The target was a cupin from a Bacillota bacterium.

Target sequence: MKKFPEFIRNEKNRVPDAPEGMEGFVFDGADGSQVVLWENSSGGSVGLHSHDYWEYCYVLDGVYEGIVDGKPVTLGPGDECVIPPGVPHEGKHSANYRALDIFGGQRVKR

Starting binder sequence: MSRFKAIISILKKLFEIFKVLAKYDPDIKDFIEFLIRLIKHAIKEIENSDDYDDEDKKNLKELKKLYKKFKKLLKEQ

Predicted structure:
Amino acid sequence: MKKFPEFIRNEKNRVPDAPEGMEGFVFDGADGSQVVLWENSSGGSVGLHSHDYWEYCYVLDGVYEGIVDGKPVTLGPGDECVIPPGVPHEGKHSANYRALDIFGGQRVKR
Amino acid sequence: MSRFKAIISILKKLFEIFKVLAKYDPDIKDFIEFLIRLIKHAIKEIENSDDYDDEDKKNLKELKKLYKKFKKLLKEQ
Repeated sequence: MKKFPEFIRNEKNRVPDAPEGMEGFVFDGADGSQVVLWENSSGGSVGLHSHDYWEYCYVLDGVYEGIVDGKPVTLGPGDECVIPPGVPHEGKHSANYRALDIFGGQRVKR
Repeated sequence: MSRFKAIISILKKLFEIFKVLAKYDPDIKDFIEFLIRLIKHAIKEIENSDDYDDEDKKNLKELKKLYKKFKKLLKEQ
């Protein structure tokens, strides 16, 4: 599995409440947004949830398969998804998954 | 809207880090290639927009500039 560089994988930036099988590394934006770089080596699922800020996802490796606003969504490498605030979403991530997420708010309080 | 500004912001921060690194290992090269793909995708999204505003035009300029900078980083190592 390809990994992000070591300076990205800094323990100070590790997402503490990452979904099952996921490792995330967070970087704060100047406007209160957060960028998270995700890795999932083994695959896993994320239960139905929502949040009060928007989320943007861009997939580098692997596949996300889920339901966003009640509709099936499949994201492979190069695909994107924008999830508006309050929209329920759930799904699963393949093994060898890497993606970039941008949250329009504080996904990680710090 | 804000996703392009967030993308540009993180890219600028990352470029400054890459500029001062002594050498690029394979994981760094792979990550730069990922960032280039993300930039190309963002440019395509803005250019294919039927109704983009002045902020989108500004973001497009910034993304095209960053694209050239990151491509040059790979060539120079």

All structures and outcomes described here were computed, and none was measured experimentally.

The mutant p.Arg3Pro + p.His41Lys was predicted to bind far worse than the starting design, which remained the parent sequence (the best design so far). Binder Arg3, in helix 1, had lain against target Trp54, Tyr56 and Val82 and formed a salt bridge with Glu80. Binder His41, in helix 2, had contacted target Tyr58 and hydrogen-bonded to the same glutamate. The mutant could not be placed reliably, and the effects of the substitutions could not be separated.

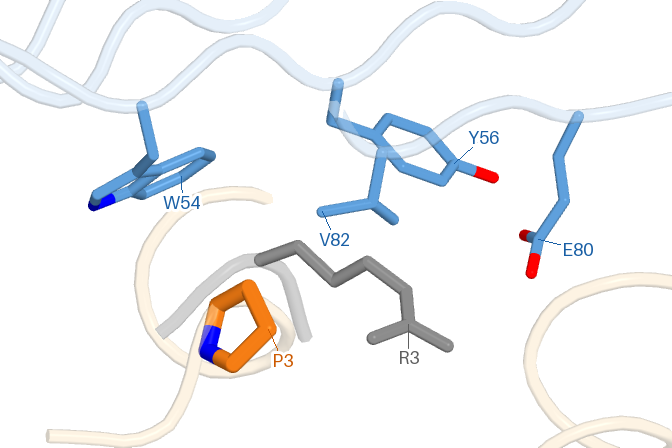
p.Arg3Pro overlaid on the parent pose near target Trp54, Tyr56, Glu80 and Val82, with the old side chain gray, the new one orange and target residues blue. Dashes in these pictures mark polar contacts in a single prediction; some don't hold up in repeat predictions, and the text doesn't count them.

For p.Leu38Ala, the prediction was a large loss in affinity. Leu38, in binder helix 2, had rested on target Tyr58, and no dependable pose was found without it. A methyl group was probably too small to cover the aromatic ring.

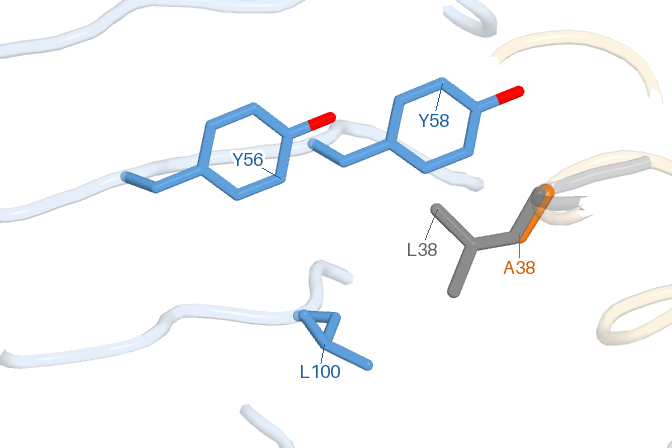
p.Leu38Ala overlaid on the parent pose near target Tyr56, Tyr58 and Leu100.

Introducing p.Lys13Leu + p.Leu14Phe + p.Phe34Gln greatly raised the predicted affinity, and this mutant became the parent sequence. In binder helix 1, Leu13 exchanged the lysine's hydrogen bond to the target Asp28 backbone for a slight contact with Phe27. Binder Leu14 had only grazed target Phe7 and Ile8, whereas Phe14 packed against both, as well as Phe27 and Leu37. In helix 2, Gln34 gave up packing on target Tyr58 and Leu100 but stayed against Leu60 and hydrogen-bonded to its backbone. Better filling of a hydrophobic patch and the new polar anchor may both have contributed.

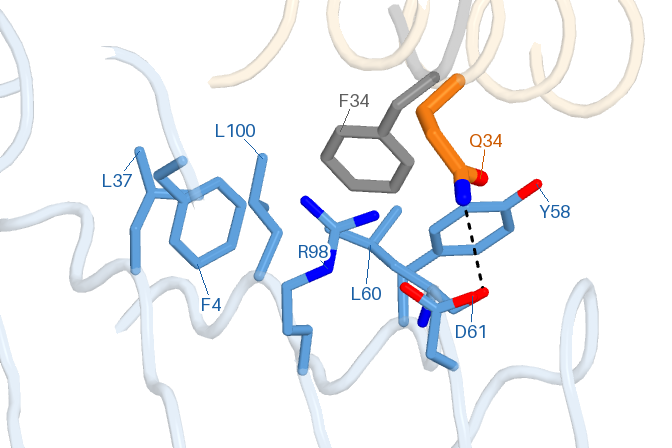
p.Phe34Gln among target Tyr58, Leu60, Asp61, Arg98 and Leu100.

The mutant p.Ser2Met + p.Ser9Asn + p.Phe31Trp was a far worse binder in the model, with no reliable pose. Binder Ser2 had lightly touched target Trp54, and Ser9 had skimmed Gly29 and Ala30. Phe31, in binder helix 2, had nestled among target Phe4, Pro5, Phe7, Ile8 and Leu37. The larger indole may have overfilled that site, although it was not tested alone.

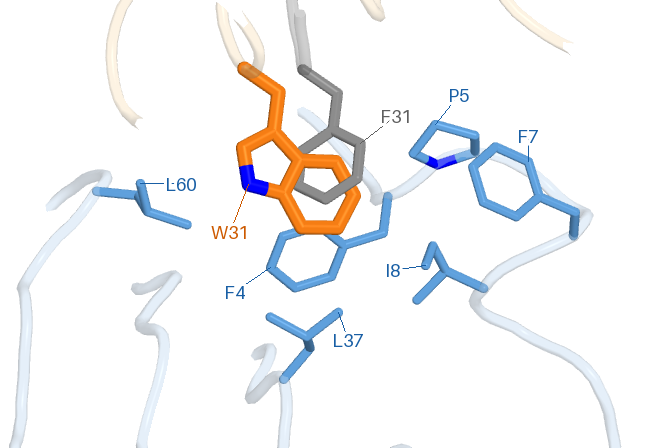
p.Phe31Trp beside target Phe4, Pro5, Phe7, Ile8, Leu37 and Leu60.

The computed result for p.Arg3Glu was a large drop in affinity, and the binding mode was unresolved. The substitution put a negative charge where the binder's arginine had paired with target Glu80 and lain across Trp54, Tyr56 and Val82. Repulsion from Glu80 and a carboxylate against a largely nonpolar surface were plausible causes.

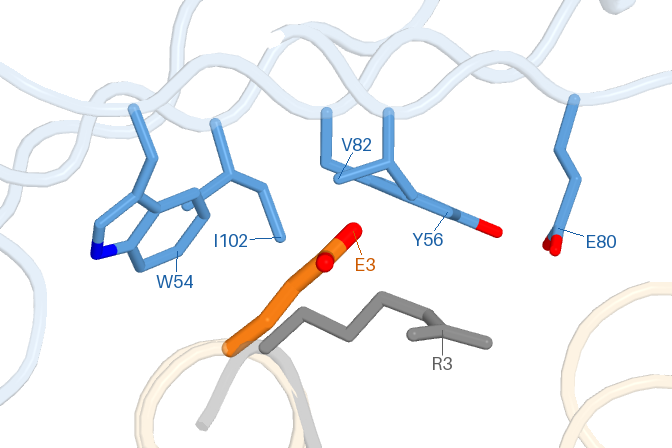
p.Arg3Glu overlaid on the parent pose near target Trp54, Tyr56, Glu80 and Val82.

Introducing p.Ala6Ser + p.Leu13Gln + p.Phe14Met into helix 1 lowered the predicted affinity. Binder Ser6 kept the alanine's contact with target Ile102 and added a hydrogen bond to Ser33, while Gln13 traded a marginal contact with Phe27 for a hydrogen bond to the Asp28 backbone. Met14, however, only brushed target Ile8 and Leu37 and lost Phe7 and Phe27. The new hydrogen bonds apparently did not make up for the lost aromatic packing.

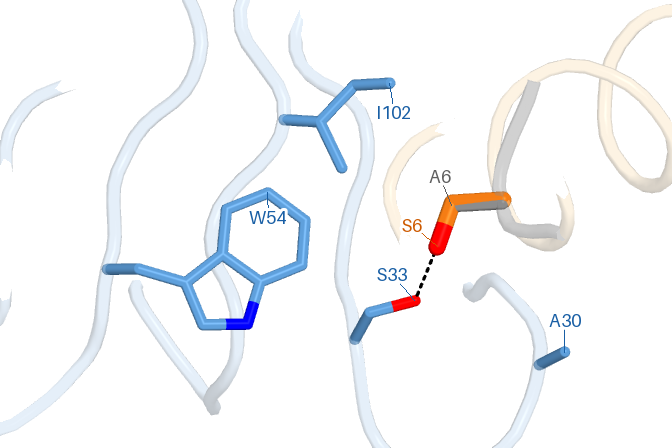
p.Ala6Ser near target Ala30, Ser33, Trp54 and Ile102.

The mutant p.Met1Leu + p.Asp30Glu + p.Phe31His was predicted to be a much poorer binder and could not be positioned with confidence. Binder Met1 had contacted target Asp31, and binder Asp30 had formed salt bridges with target Lys2 and Arg98. Glutamate preserved that charge, whereas histidine put a smaller, polar ring into the hydrophobic site of Phe31, making it the likeliest, though unproven, cause.

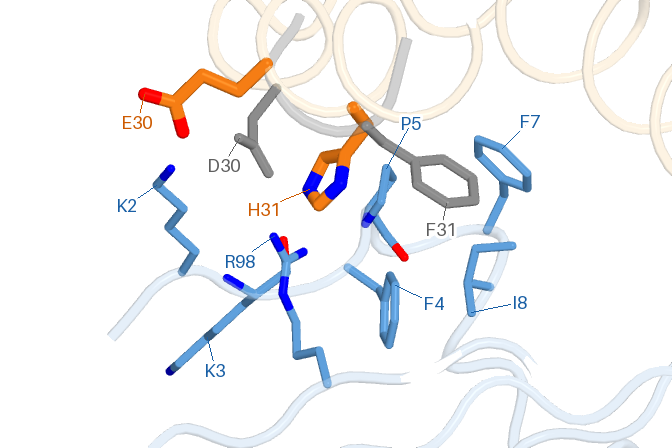
p.Phe31His and p.Asp30Glu overlaid on the parent pose near target Lys2, Phe4, Pro5, Phe7, Ile8 and Arg98.

For p.Ala6Met + p.Ile28Ser + p.Leu38Asn, the model indicated a steep loss in affinity and gave no trustworthy pose. The original binder residues had packed against target Ile102, Pro5 and Tyr58, respectively. Methionine may have crowded the first contact, and the others became polar. The result was consistent with the earlier sensitivity of Leu38.

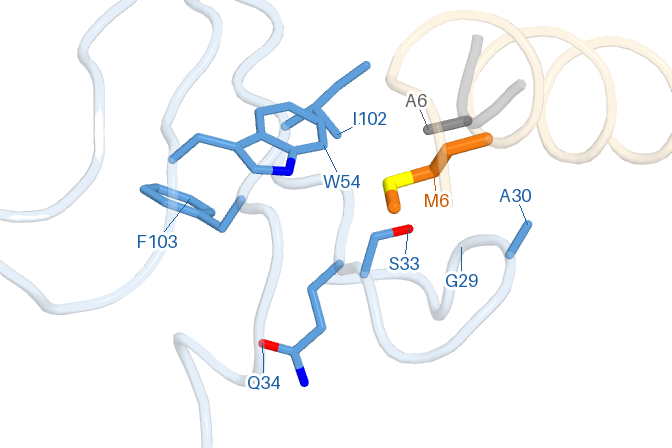
p.Ala6Met overlaid on the parent pose near target Gly29, Ala30, Ser33, Trp54 and Ile102.

Introducing p.Ile7Thr + p.Ser9Thr + p.Ile28Leu sharply reduced the predicted affinity and left the pose uncertain. Binder Ile7 had lain against target Ile102, Ser9 at the edge of Gly29 and Ala30, and Ile28 against Pro5. A smaller, more polar residue at position 7 may have weakened packing, and two threonines may have destabilized helix 1.

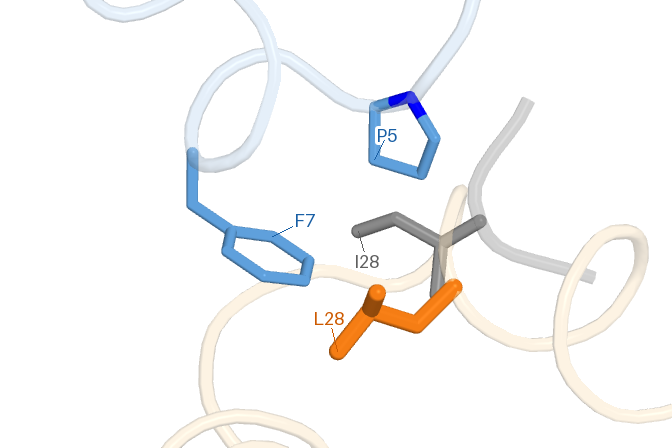
p.Ile28Leu beside target Pro5 and Phe7.

The mutant p.Arg3Pro was predicted to be a better binder and became the parent sequence. Proline retained contact with target Trp54 and Tyr56 but lost Val82 and the Glu80 salt bridge, which was therefore dispensable here. Elsewhere, binder Leu13 settled onto target Phe27 and Gln34 gained hydrogen bonds to Asp61 and Arg98, while Asp30 lost its salt bridge to Arg98 and Phe31 its contact with Leu37. Proline is often well accommodated in the first turn of a helix, and it may have stiffened helix 1 while presenting an uncharged ring to the target's aromatics.

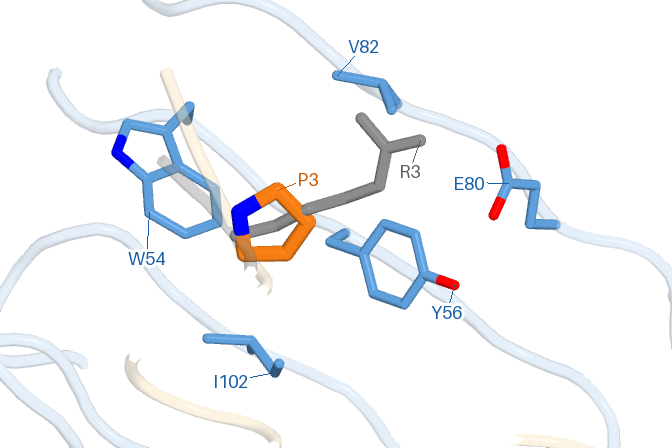
p.Arg3Pro near target Trp54, Tyr56, Glu80, Val82 and Ile102.

The prediction for p.Leu13Val + p.Ile28Val was a loss in affinity. Binder Val28 still contacted target Pro5, but Val13 was apparently too short to reach Phe27. Binder Pro3 also lost target Trp54, and Lys5 its salt bridge with Asp31. Renewed contacts from binder Asp30 to target Lys2 and Arg98 did not appear to compensate.

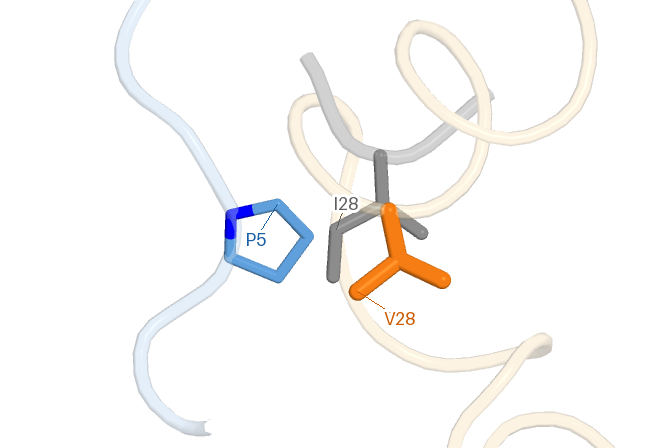
p.Ile28Val beside target Pro5.

Introducing p.Arg37Ile into helix 2 greatly lowered the predicted affinity. Both arginine and isoleucine made only glancing contact with target Tyr58, and the only contact lost was the distant salt bridge between binder Lys5 and target Asp31. The contacts did not explain an effect of this size.

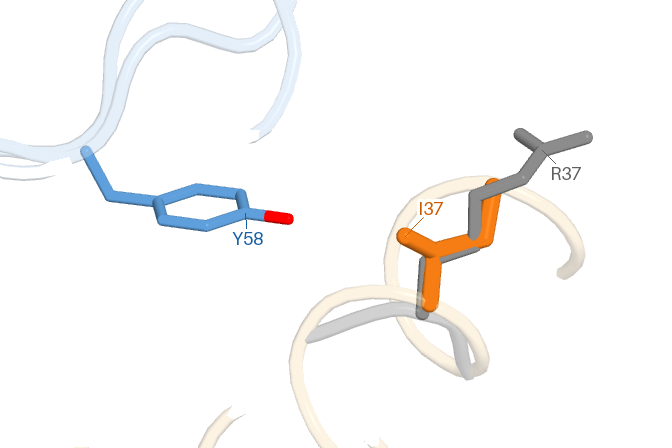
p.Arg37Ile beside target Tyr58.

The mutant p.Lys5Gly + p.Gln34Asn + p.Glu45Ser was a worse binder in the model. Binder Gly5 lost the salt bridge to target Asp31. Asn34, one methylene shorter than glutamine, still contacted target Leu60 but no longer hydrogen-bonded to its backbone, Asp61 or Arg98. Binder Leu13 also left target Phe27. These losses probably outweighed the removal of a like charge near target Glu80 by Ser45 and the contacts gained by binder Met1 and Asp30.

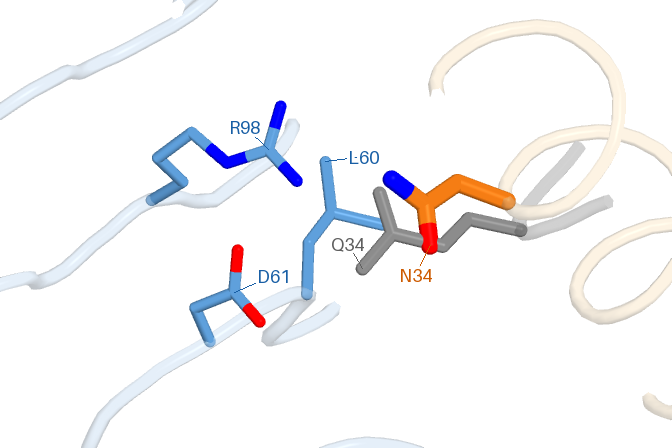
p.Gln34Asn near target Leu60, Asp61 and Arg98.

For p.Ile17Leu + p.His41Lys, the prediction was a gain in affinity, and both substitutions entered the parent sequence. Leu17, in binder helix 1, packed against target Phe7 as isoleucine had. Lys41 stayed against target Glu80 but lost the histidine's hydrogen bond and Tyr58 contact, and binder Ile28 left target Pro5. The contacts thus offered no clear explanation, although leucine's helix preference or a positive charge near Glu80 may have helped. Pro3 and Lys41 had fared badly together in the starting design, suggesting that their effect depended on the surrounding sequence.

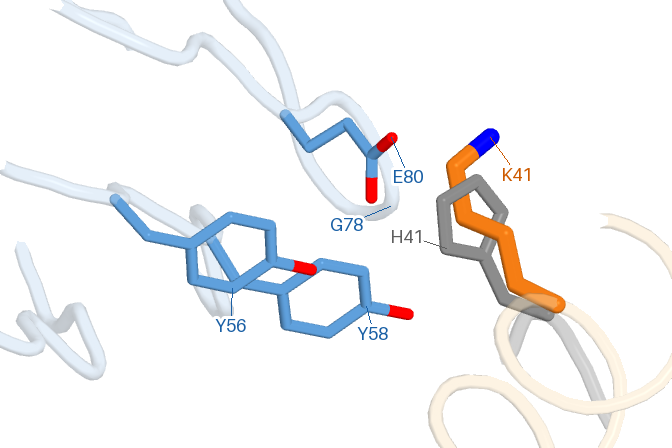
p.His41Lys near target Tyr56, Tyr58, Gly78 and Glu80.

Introducing p.Ser9Ala + p.Asp27Asn + p.Glu45Asp reduced the predicted affinity. Binder Ala9 lacked the hydroxyl that by then hydrogen-bonded to the target Gly29 backbone. Asn27, in helix 2, exchanged a faint contact with target Lys2 for packing on Lys3 and Pro5, and Asp45 kept a negative charge near Glu80. Binder Met1, Ile28 and Asp30 gained packing, but Lys5, Leu13 and Gln34 lost their links to target Asp31, Phe27 and Arg98, respectively, which may have mattered more.

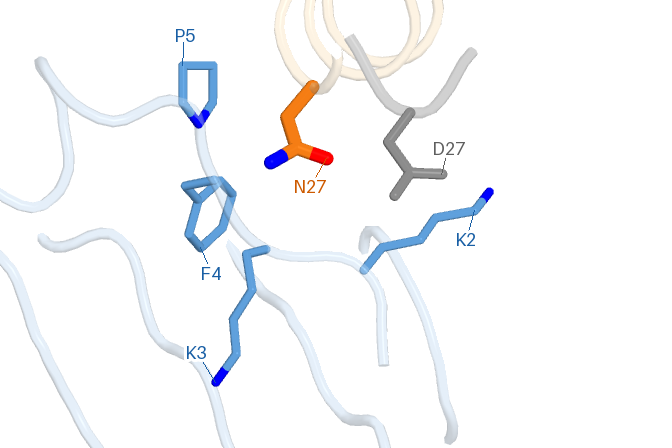
p.Asp27Asn near target Lys2, Lys3, Phe4 and Pro5.

The mutant p.Lys5His + p.Asp27Phe was predicted to be a weaker binder. His5 lost the lysine's packing on target Ala30 and salt bridge with Asp31, while binder Phe27 reached target Lys3 and Pro5. Binder Met1 and Ala6 gained contacts with target Trp54, and Met1 also with Asp31, but Ala6, Ile10 and Phe14 lost Ile102, Phe27 and Phe7, respectively. Helix 1 appeared to have traded central packing for peripheral contacts.

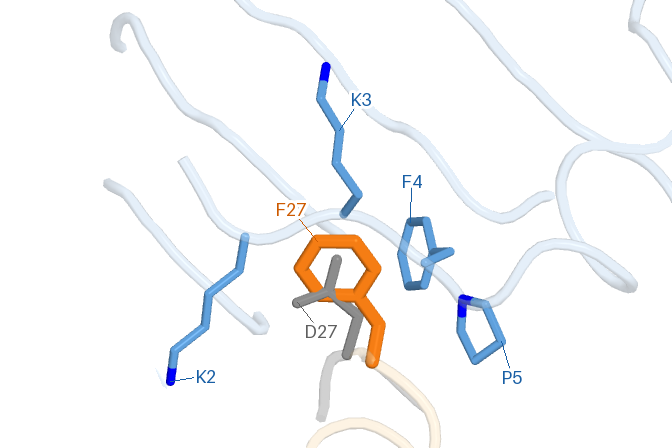
p.Asp27Phe near target Lys2, Lys3, Phe4 and Pro5, with the parent binder overlaid on the new pose.

The computed outcome for p.Ser9Asn + p.Leu38Pro was a large loss in affinity, with no credible pose. The substitutions replaced the binder serine bonded to the target Gly29 backbone and the leucine resting on Tyr58. A proline in the middle of helix 2 probably disrupted the helix as well as that contact.

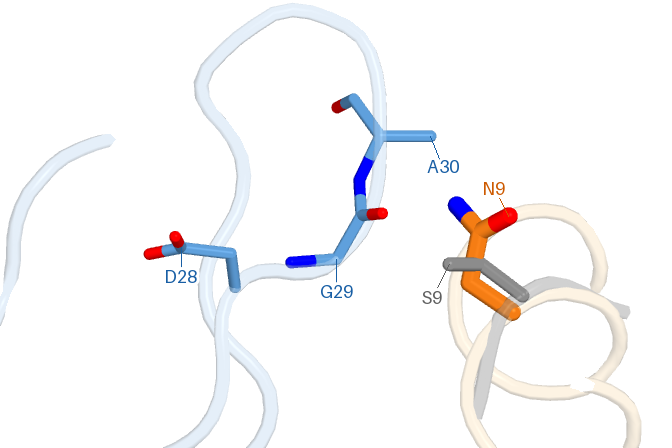
p.Ser9Asn overlaid on the parent pose near target Asp28, Gly29 and Ala30.

Introducing p.Met1Asn + p.Lys5Met + p.Phe14Leu strongly lowered the predicted affinity. At the binder's N-terminus, Asn1 replaced packing on target Trp54 with a backbone hydrogen bond to it. Met5 lost target Ala30 and the Asp31 salt bridge. Leu14 merely grazed target Ile8, where phenylalanine had engaged Phe7, Ile8 and Leu37, again suggesting that this patch suited an aromatic ring.

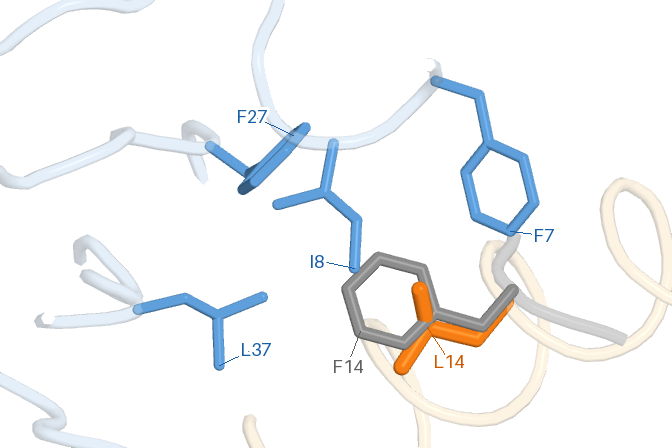
p.Phe14Leu near target Phe7, Ile8, Phe27 and Leu37.

The best design carried p.Arg3Pro + p.Lys13Leu + p.Leu14Phe + p.Ile17Leu + p.Phe34Gln + p.His41Lys. It was predicted to bind far better than the starting design, and its interface was modelled with confidence.

Final binder sequence: MSPFKAIISILKLFFELFKVLAKYDPDIKDFIEQLIRLIKKAIKEIENSDDYDDEDKKNLKELKKLYKKFKKLLKEQ

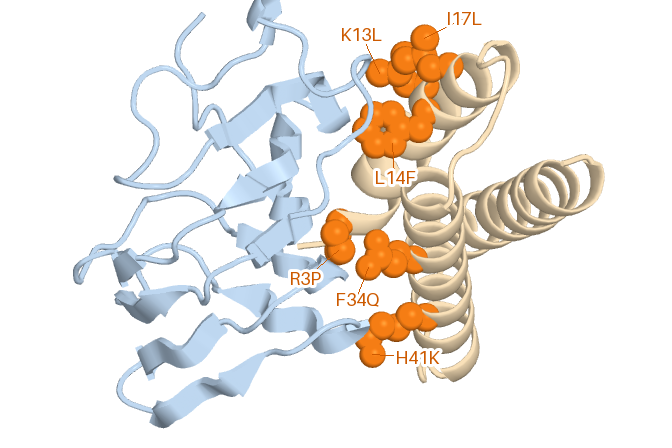
The final complex, with the target pale blue, the binder pale orange and the side chains that differ from the start as orange spheres.

Overall, the predictions favored hydrophobic coverage of the target by both binder helices. Phenylalanines at binder positions 14 and 31 occupied the patch formed by target Phe4, Pro5, Phe7, Ile8, Leu37 and Leu60, with Leu17, Phe18 and Leu21 covering Phe7. Binder Ile10 and Leu13 covered target Phe27, a small Ala6 and a nonpolar Ile7 met Ile102, Pro3 lay against Trp54 and Tyr56, and Leu38 rested on Tyr58. The favored polar residues on the binder were a glutamine at 34, long enough to reach target Asp61, Arg98 and the Leu60 backbone, a serine at 9 for the Gly29 backbone, lysines at 5 and 41 near Asp31 and Glu80, and an aspartate at 30 for Lys2.

The predictions disfavored a negative charge at binder position 3, alanine in place of Leu38 and, for unclear reasons, isoleucine in place of Arg37. With less certainty, because the substitutions came in combination, they also argued against replacing either central phenylalanine, shortening Leu13 or Gln34, removing the charge at position 5, putting proline within helix 2, and adding peripheral contacts at the expense of central packing.